Edits to a Nanobody Against a DUF4625 Domain-Containing Protein

Target, a DUF4625 domain-containing protein from unclassified Ignavibacteria: MKKLLLLSLILMAFSGCEKKFNNPVETNMAVYQVAEVSSFHSFSHTLTDSIINPSITFTSVLDIRRVWIEILTPGDEKISPGAISLYDNGSPAAGDLVKGDNSYSALIIMKNEYVNGTYLISYFVEDKTSAVKKVASQTFLFDNGKSNIAPLILSVSAPDTIEVKEVPLAFIVSATVADSNGLKDIKEVYFTTVKPNQPSSGSRTMLYDDGNYTTNGDGTAEDGVFSRALSITPENEKGTYRFDFEAKDRGGLGSQVVRIYIVVK
Starting nanobody, numbered, like the target, sequentially along the chain: QVQLQESGGGLVQAGGSLRLSCAASGTISNFLQIGWYRQAPGKEREFVATIIGPTSKYYADSVKGRFTISRDNAKNTVYLQMNSLKPEDTAVYYCAVARGGRGPPDYWGQGTQVTVSS

In silico complex, binder last:
Amino acid sequence: MKKLLLLSLILMAFSGCEKKFNNPVETNMAVYQVAEVSSFHSFSHTLTDSIINPSITFTSVLDIRRVWIEILTPGDEKISPGAISLYDNGSPAAGDLVKGDNSYSALIIMKNEYVNGTYLISYFVEDKTSAVKKVASQTFLFDNGKSNIAPLILSVSAPDTIEVKEVPLAFIVSATVADSNGLKDIKEVYFTTVKPNQPSSGSRTMLYDDGNYTTNGDGTAEDGVFSRALSITPENEKGTYRFDFEAKDRGGLGSQVVRIYIVVK
Amino acid sequence: QVQLQESGGGLVQAGGSLRLSCAASGTISNFLQIGWYRQAPGKEREFVATIIGPTSKYYADSVKGRFTISRDNAKNTVYLQMNSLKPEDTAVYYCAVARGGRGPPDYWGQGTQVTVSS
Repeated sequence: MKKLLLLSLILMAFSGCEKKFNNPVETNMAVYQVAEVSSFHSFSHTLTDSIINPSITFTSVLDIRRVWIEILTPGDEKISPGAISLYDNGSPAAGDLVKGDNSYSALIIMKNEYVNGTYLISYFVEDKTSAVKKVASQTFLFDNGKSNIAPLILSVSAPDTIEVKEVPLAFIVSATVADSNGLKDIKEVYFTTVKPNQPSSGSRTMLYDDGNYTTNGDGTAEDGVFSRALSITPENEKGTYRFDFEAKDRGGLGSQVVRIYIVVK
Repeated sequence: QVQLQESGGGLVQAGGSLRLSCAASGTISNFLQIGWYRQAPGKEREFVATIIGPTSKYYADSVKGRFTISRDNAKNTVYLQMNSLKPEDTAVYYCAVARGGRGPPDYWGQGTQVTVSS
């Protein structure tokens, strides 16, 4: 049991402040607590190494009916439908080498189609009263073993010219983005702006592919078109605004910069 | 394609209040910008208030502090709360919507008369 196992127990905030009983026979008074979880913090997929072995060990199993996990992608989706059962049955197929050691495990195939990033394993227990509790969690950084290919901005849509008189105007900027690793591998799409007569760009402004037209001007979720709704008022400086668009994937690679200009007059 | 129907106009004494409503035949969540305009007899139509997106509100100087625009996407309706009304506020009030872009509103309502007596 090393620093990682101890930190994992602490970070999971178990209600492990148990009472100790000096009872010669305590077989029916046991309250389970998590003693440890599996220690891996990363996993890299290869042709010969595609299996993780999540495990959880308890101080006692007398009150435990079953144990399972759910594994979430970086996008908060389950990697498989339903619960993934863990066993303390001594089976190599379950990744459990010692039956009855209070350690529940499973072997999980990580597929190379899964996106890169941080995955969340949540551990659940059903007790003898049928109560269900999430008792632990674990994260790991997954590398699917594929070459990470940078995203590409295929096009940008924006007005060329905006005339603003008395009435503030809303307008939409959009970027169509592709990624050979799939649209879910796109982490962020943004632009920076250089205002007229200013020497440097401002901070990043995010675009979204969430289908929220009223907020972001995005018509359809998850279609690879990222949008941002903007406004221009009579108080805004007239002149040429430069917009630099970029996209970044979850593996850290960025697209080319696409530069456009919007004339406000 | 989209029809807008204003209601809530009428006659009110100076210092009074009115609340205008604008109901759309389609969902207003498809419009980035919604506004109120007014036209008094013999004058050009003028801007009153606009809401861009869910919360960004702008007002003409003549109504700032007295009028409040709001939108309710669930009810498919936009509102103009008019307080401390003055005879100068007498006009036909129009709602208008835009999907967003660099032009005038895409659709206009029929208008509702507001008359403020002294």

Every structure and every outcome below is computed, a model's view of the interface and not a laboratory measurement.

1. The first mutant carries L32P+R99I, and the reference is the starting nanobody. L32, in CDR1, rests its greasy side chain on the target's A170, I172 and A229. R99, in CDR3, uses its backbone to hydrogen-bond the target's Y213. Owing to L32P+R99I, the complex is predicted to weaken greatly, and the reference stands. Neither new residue can be placed reliably against the target, so there are no new contacts to read. A plausible reason is that proline's rigid ring replaces leucine's flexible greasy chain, though the pair was not separated.

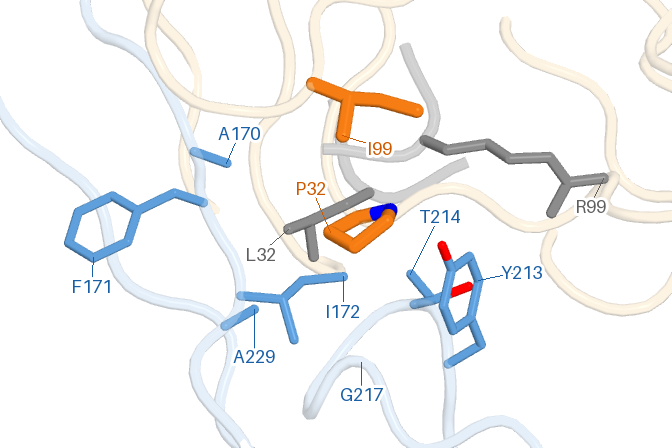
Close-up of L32P and R99I, with the old side chains in gray, the new ones in orange and target residues, including A170, I172, Y213 and A229, in blue. Each close-up shows one of several predicted models, with close polar atoms joined by dashes; the text follows the consensus of the predictions, so the two can differ.

2. The next mutant places three acids side by side in CDR3: G100D+G101D+R102D. In the reference, G100 only grazes the target's A170, G101 shares a backbone-to-backbone hydrogen bond with that same residue, and R102 has no lasting contact. In the G100D+G101D+R102D variant, the bond with the target is predicted to be weaker than in the reference, which is kept. D101 now packs against and hydrogen-bonds the target's Y213, but the link to A170 is gone, as is the bond from R99's backbone to Y213. D100 and D102 find no steady partner. Three neighboring negative charges probably repel one another and strain the loop.

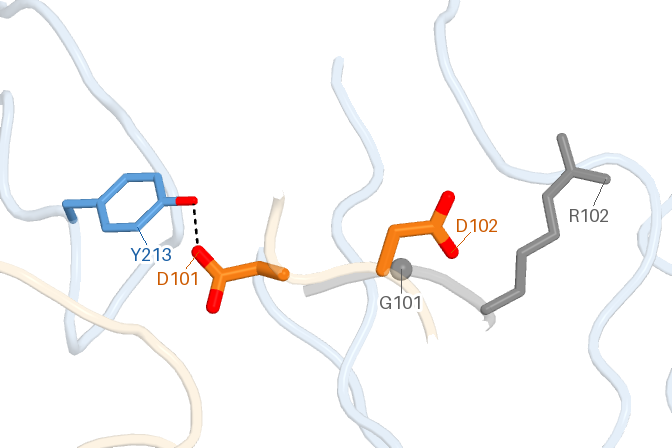
Close-up of G101D and R102D beside the target's Y213, with the old binder laid onto the new pose.

3. R102G+P105F also alters CDR3. Neither R102 nor P105 holds a steady contact with the target in the reference. The R102G+P105F variant is a keeper, predicted to bind the target better, and it becomes the new reference. G102 forms a backbone-to-backbone hydrogen bond with the target's A170, and the unedited G100 forms another with I172. F105 touches nothing lasting. In exchange, F47 no longer packs on P168, I52 leaves L169, and Y58 gives up its hydrogen bond to S231. Glycine, having no side chain, may let the loop's backbone come closer to the target strand; what F105 adds is not shown by the contacts.

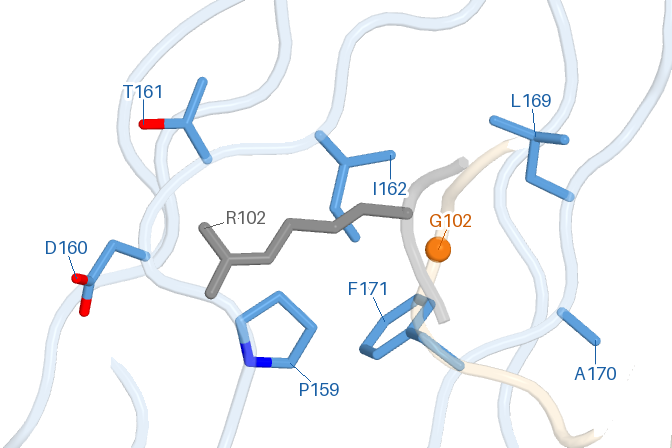
Close-up of R102G near the target's I162, L169, A170 and F171.

4. S29A+Q33W changes two CDR1 positions. The backbone of S29 hydrogen-bonds the target's T214. The side chain of Q33 hydrogen-bonds the backbones of the target's P168 and A170 and also packs on A170. Owing to S29A+Q33W, the complex is predicted to weaken greatly, and the reference stays. A29 keeps the backbone bond to T214. W33 still bonds the backbone of P168 and now leans on V167, but it no longer engages A170, and G100 loses its bond to I172. New packing by L32 on Y213 and T214, and by F47 on P168, does not make up for this. Tryptophan's bulk is the likelier culprit, though it was not tested alone.

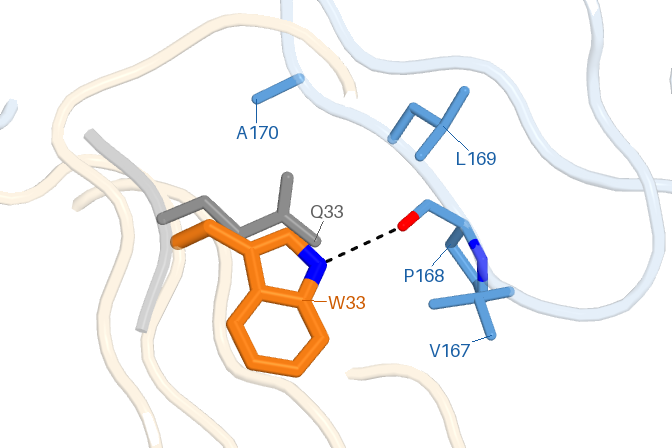
Close-up of Q33W against the target's V167, P168, L169 and A170.

5. L32Y+Y58G+G100D spans three loops. L32 packs on the target's A170, I172 and A229; Y58, in CDR2, lies on P168 and T233; G100 holds its backbone-to-backbone bond with I172. In the L32Y+Y58G+G100D variant, the bond with the target is predicted to be far weaker than in the reference, which is unchanged. None of the three new residues settles into a dependable position. One likely factor is that Y58G removes an aromatic side chain and leaves nothing to cover P168, but the three edits cannot be told apart.

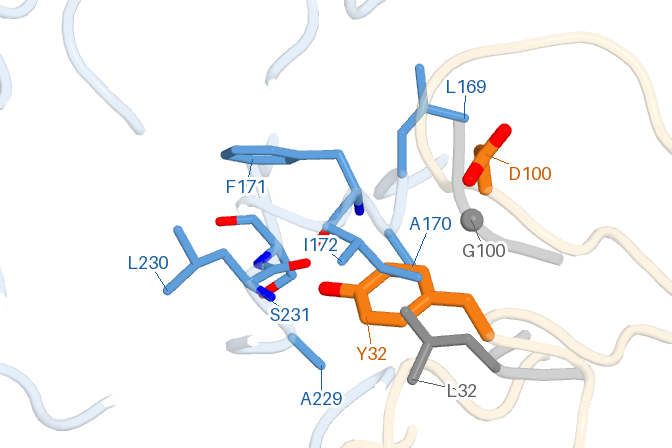
Close-up of L32Y and G100D near the target's A170, I172 and A229, with the variant laid onto the earlier design's pose.

6. Y58H+G100A makes smaller changes at two of those positions. Y58 packs on the target's P168 and T233, and G100 is bonded through its backbone to I172. The Y58H+G100A variant is one to drop, predicted to bind the target much worse, so the reference remains. H58 still covers P168 but not T233. A100 merely brushes Y213, without the bond to I172. I52 also leaves S231, while L32 gains F171. Even alanine's small methyl group may crowd the close approach that glycine allows; the share owed to Y58H is unknown.

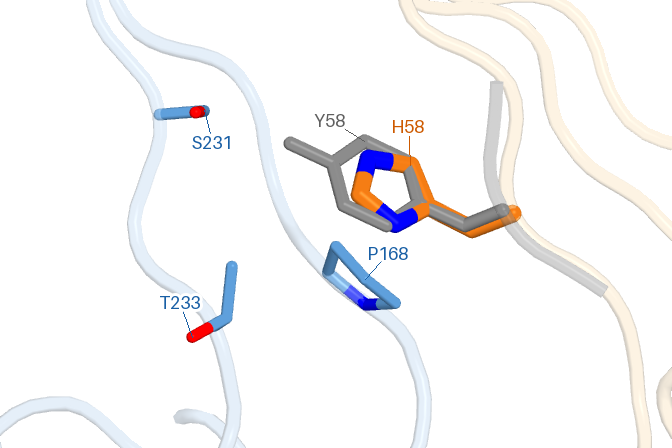
Close-up of Y58H beside the target's P168, S231 and T233.

7. S29R+I52V+G53K edits CDR1 and CDR2. S29 bonds T214 through its backbone, I52 packs on the target's P168, A170 and S231, and G53 just reaches T214. Owing to S29R+I52V+G53K, the complex is predicted to weaken greatly, and the reference is retained. V52 keeps all of isoleucine's contacts. R29, however, has no lasting contact, so the bond to T214 is lost. K53 packs on A229 and L230, L32 adds T214, and P54 adds T215. Charged lysine is probably a poor match for greasy alanine and leucine, but R29 may matter as much.

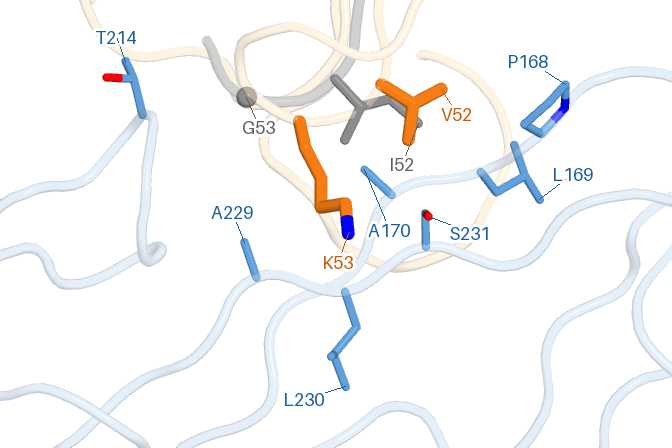
Close-up of I52V and G53K near the target's P168, A170, A229, L230 and S231.

8. K57T+G103R+P104G touches the end of CDR2 and the far side of CDR3. K57 and P104 have no steady contact in the reference, and G103 only skims the target's L169. In the K57T+G103R+P104G variant, the bond with the target is predicted to be stronger than in the reference, and this mutant takes its place. T57 and R103 make no steady contact, and G104 takes over the faint touch on L169. I52 no longer packs on S231, nor Y58 on T233. The contacts therefore do not explain the gain, and no single edit can be credited.

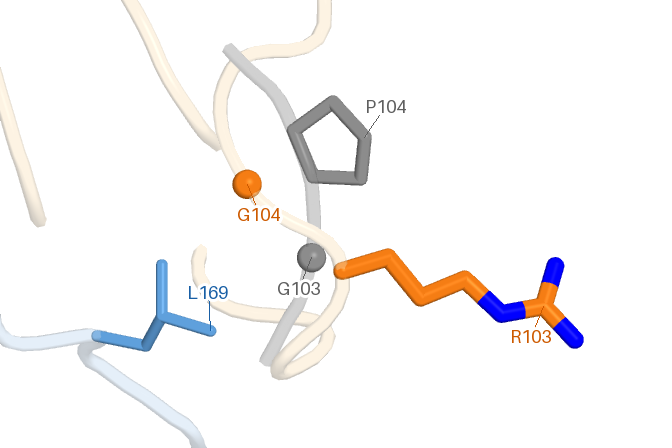
Close-up of G103R and P104G near the target's L169.

9. T50F+I52P+G53S falls within CDR2. T50 scarcely meets the target's V167, I52 packs on P168 and A170, and G53 lightly touches T214. The T50F+I52P+G53S variant is a drop, predicted to bind the target much worse, and the reference holds. The nanobody now sits differently: F50 packs on L152, L154 and A178, P52 on S180, and S53 on nothing steady. Large, greasy phenylalanine may favor this other greasy patch, though the shift could equally owe something to I52P.

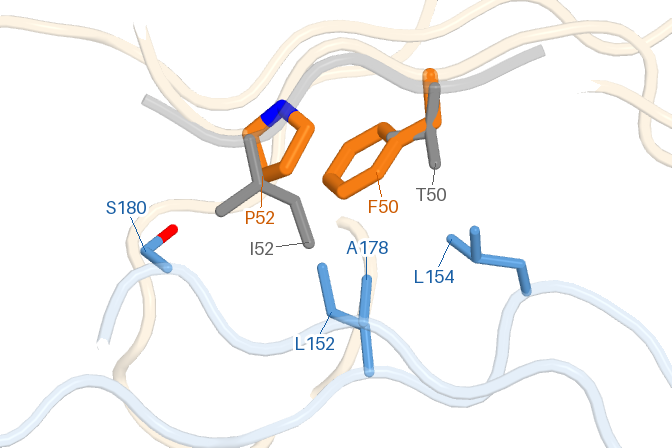
Close-up of T50F and I52P among the target's L152, L154, A178 and S180, with the old binder laid onto the new pose.

10. I52T+G100R pairs CDR2 with CDR3. I52 packs on the target's P168 and A170, and G100 shares its backbone bond with I172. Owing to I52T+G100R, the complex is predicted to weaken greatly, leaving the reference in place. T52 keeps A170 but not P168. R100 grazes S157, A170, F171, I172 and Y213 without a firm hold on any, and the bond to I172 disappears. L32 gains F171. Arginine is probably too large for a spot where glycine's backbone meets the target directly, and the smaller, more polar threonine may add to the loss.

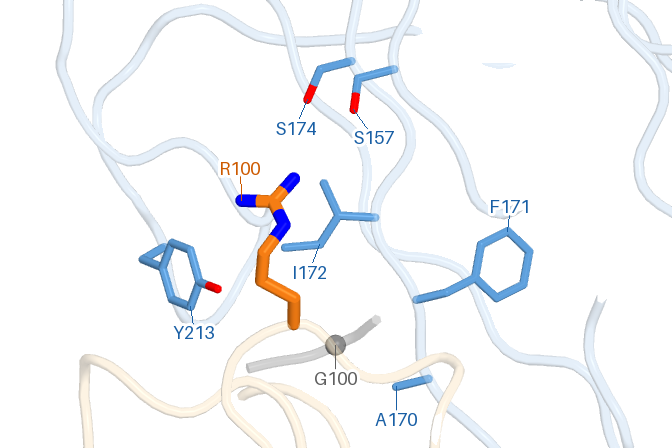
Close-up of G100R among the target's S157, A170, F171, I172 and Y213.

11. F31S+L32I+G100D combines two CDR1 edits with one in CDR3. F31 lightly touches the target's Y213, L32 packs on A170, I172 and A229, and G100 is bonded to the backbone of I172. In the F31S+L32I+G100D variant, the bond with the target is predicted to be weaker than in the reference, which stays. S31 keeps the light touch. I32 packs on A170, F171, I172 and Y213, giving up A229. D100 hydrogen-bonds Y213 but loses I172. The new polar bond seems not to repay the lost backbone one, although the other edits may contribute.

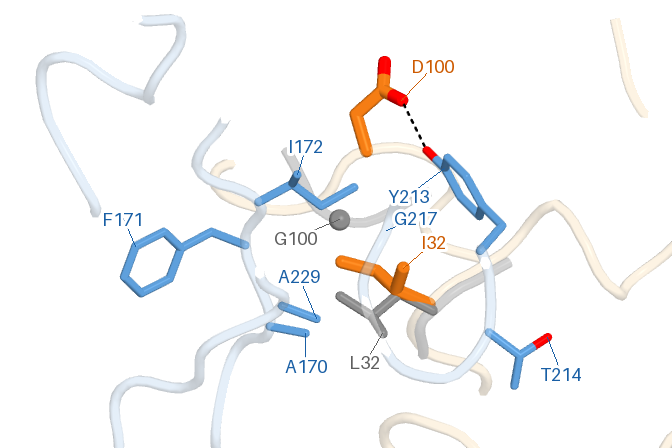
Close-up of L32I and G100D near the target's A170, F171, I172, Y213 and A229.

12. S29P+G101I edits CDR1 and CDR3. S29's backbone bonds T214, while G101 lies lightly against the target's P159, A170 and F171. The S29P+G101I variant is a drop, predicted to bind the target much worse, and the reference continues. P29 has no steady contact, and I101 only skims P159. The hydrogen bonds from N73 to T214 and from G102 to A170 vanish too. Losing three hydrogen bonds at once is the likely reason, though which edit costs more is unclear.

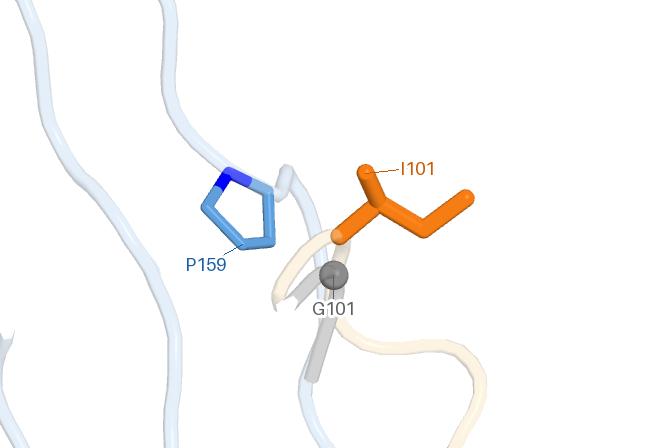
Close-up of G101I beside the target's P159.

13. I28L+A98G changes two residues, one in CDR1 and one in CDR3, that make no steady contact with the target. Owing to I28L+A98G, the complex is predicted to stay about as strong as before, so the reference is not replaced. L28 and G98 are still without contacts, and Y58 regains packing on T233. Leucine and isoleucine are close in size and greasiness, which fits the small effect.

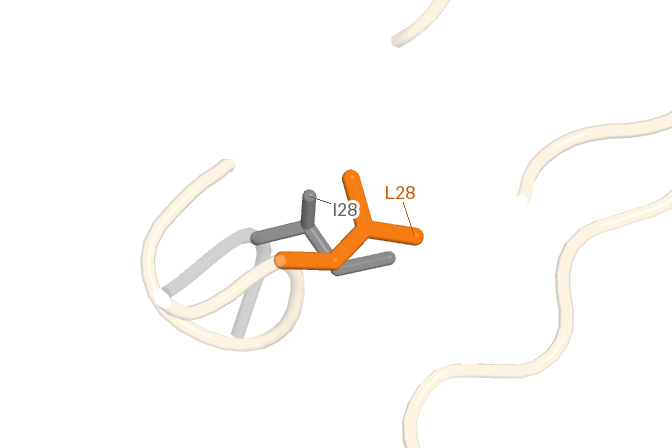
Close-up of I28L, with no target residue near enough to be drawn.

14. S29D+P54Y+G102A touches all three loops. S29's backbone bonds T214, P54 packs on that same threonine, and G102 pairs its backbone with A170. In the S29D+P54Y+G102A variant, the bond with the target is predicted to be about as strong as in the reference, which is kept. D29 and Y54 preserve the contacts with T214. A102 keeps its backbone bond and also packs on I162. Y58 gains T233, while I52 loses P168. The main bonds survive because they run through the backbone, which probably explains the tolerance.

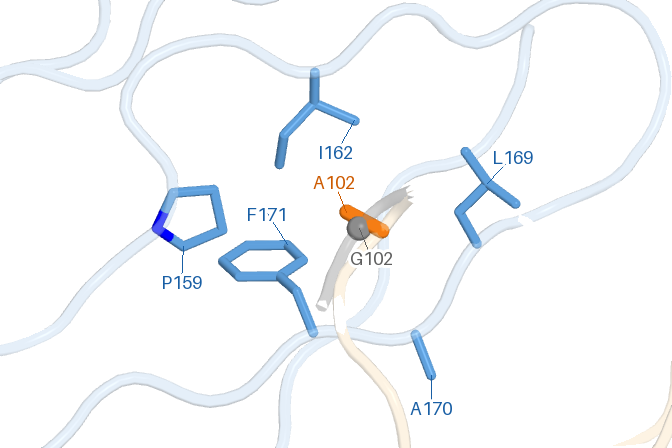
Close-up of G102A near the target's P159, I162, L169, A170 and F171.

15. I28L+S56N+G101N edits one residue in each CDR loop. I28 and S56 have no steady contact with the target, and G101 lightly touches P159, A170 and F171. The I28L+S56N+G101N variant brings no clear gain or loss in predicted binding, and the reference stays. L28 and N56 remain clear of the target, N101 repeats glycine's light touches, and Y58 again reaches T233. Asparagine is polar but uncharged, which may be why it is accepted here.

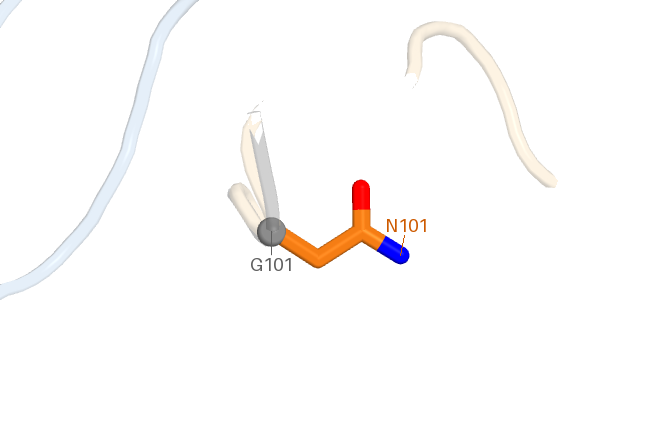
Close-up of G101N, with no target residue near enough to be drawn.

16. I52E+G100A returns to CDR2 and CDR3. I52 packs on the target's P168 and A170, and G100 holds its backbone bond with I172. Owing to I52E+G100A, the complex is predicted to weaken greatly, and the reference stands. E52 hydrogen-bonds S231 and still packs on A170, but it leaves P168. A100 only grazes A170, F171, I172 and Y213, without the bond to I172; L32 gains F171. Placing a negative charge where a greasy side chain had covered proline is probably costly, and the lost backbone bond may be too.

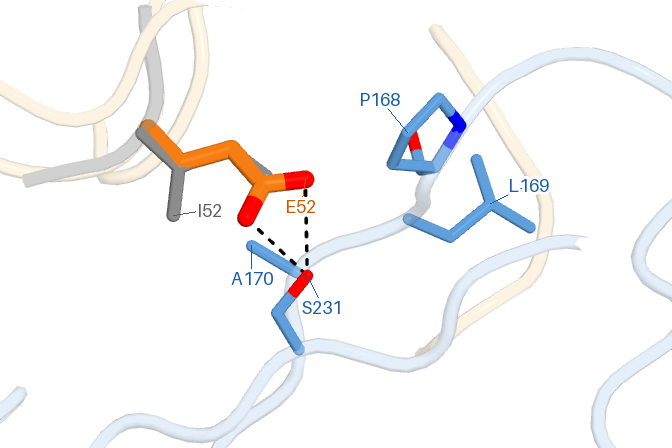
Close-up of I52E among the target's P168, L169, A170 and S231.

The overall best is the mutant from paragraph 8, which carries K57T+R102G+G103R+P104G+P105F and is predicted to bind far more strongly than the starting nanobody.

Best nanobody sequence: QVQLQESGGGLVQAGGSLRLSCAASGTISNFLQIGWYRQAPGKEREFVATIIGPTSTYYADSVKGRFTISRDNAKNTVYLQMNSLKPEDTAVYYCAVARGGGRGFDYWGQGTQVTVSS

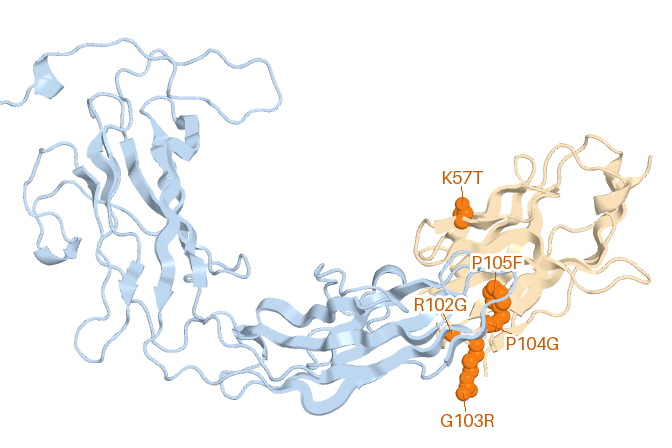
The whole final complex, with the target in pale blue, the binder in pale orange and the side chains that differ from the start as orange spheres.

What this target wants, as far as the predictions go, is a greasy center framed by backbone hydrogen bonds. They favor leucine at 32, over the target's A170, I172 and A229, and isoleucine at 52, over P168 and A170. Valine at 52 keeps the contacts but was tried only in a losing combination. Aromatic tyrosine at 58 suits P168, and glutamine at 33 suits the exposed backbones of P168 and A170. F47 on V167 and N73 on T214 complete the interface, but neither was edited.

In CDR3, glycine at 100 looks most valuable: alanine, aspartate and arginine all lose its bond to I172 in the later reference, though always alongside other edits. Position 102 works as glycine or alanine, both of which bond A170. Position 101 accepts asparagine, while aspartate and isoleucine appear only in weaker combinations. R99 and S29 contribute through their backbones, to Y213 and T214. At 29, alanine and aspartate keep that bond; proline and arginine do not. Position 54 accepts tyrosine.

The predictions advise against bulk at 33 and 100, charge at 52 and 53, proline at 32 and 52, and a run of acids in CDR3. Most of these warnings come from edits made together, so each is a lead to test singly and not a settled rule.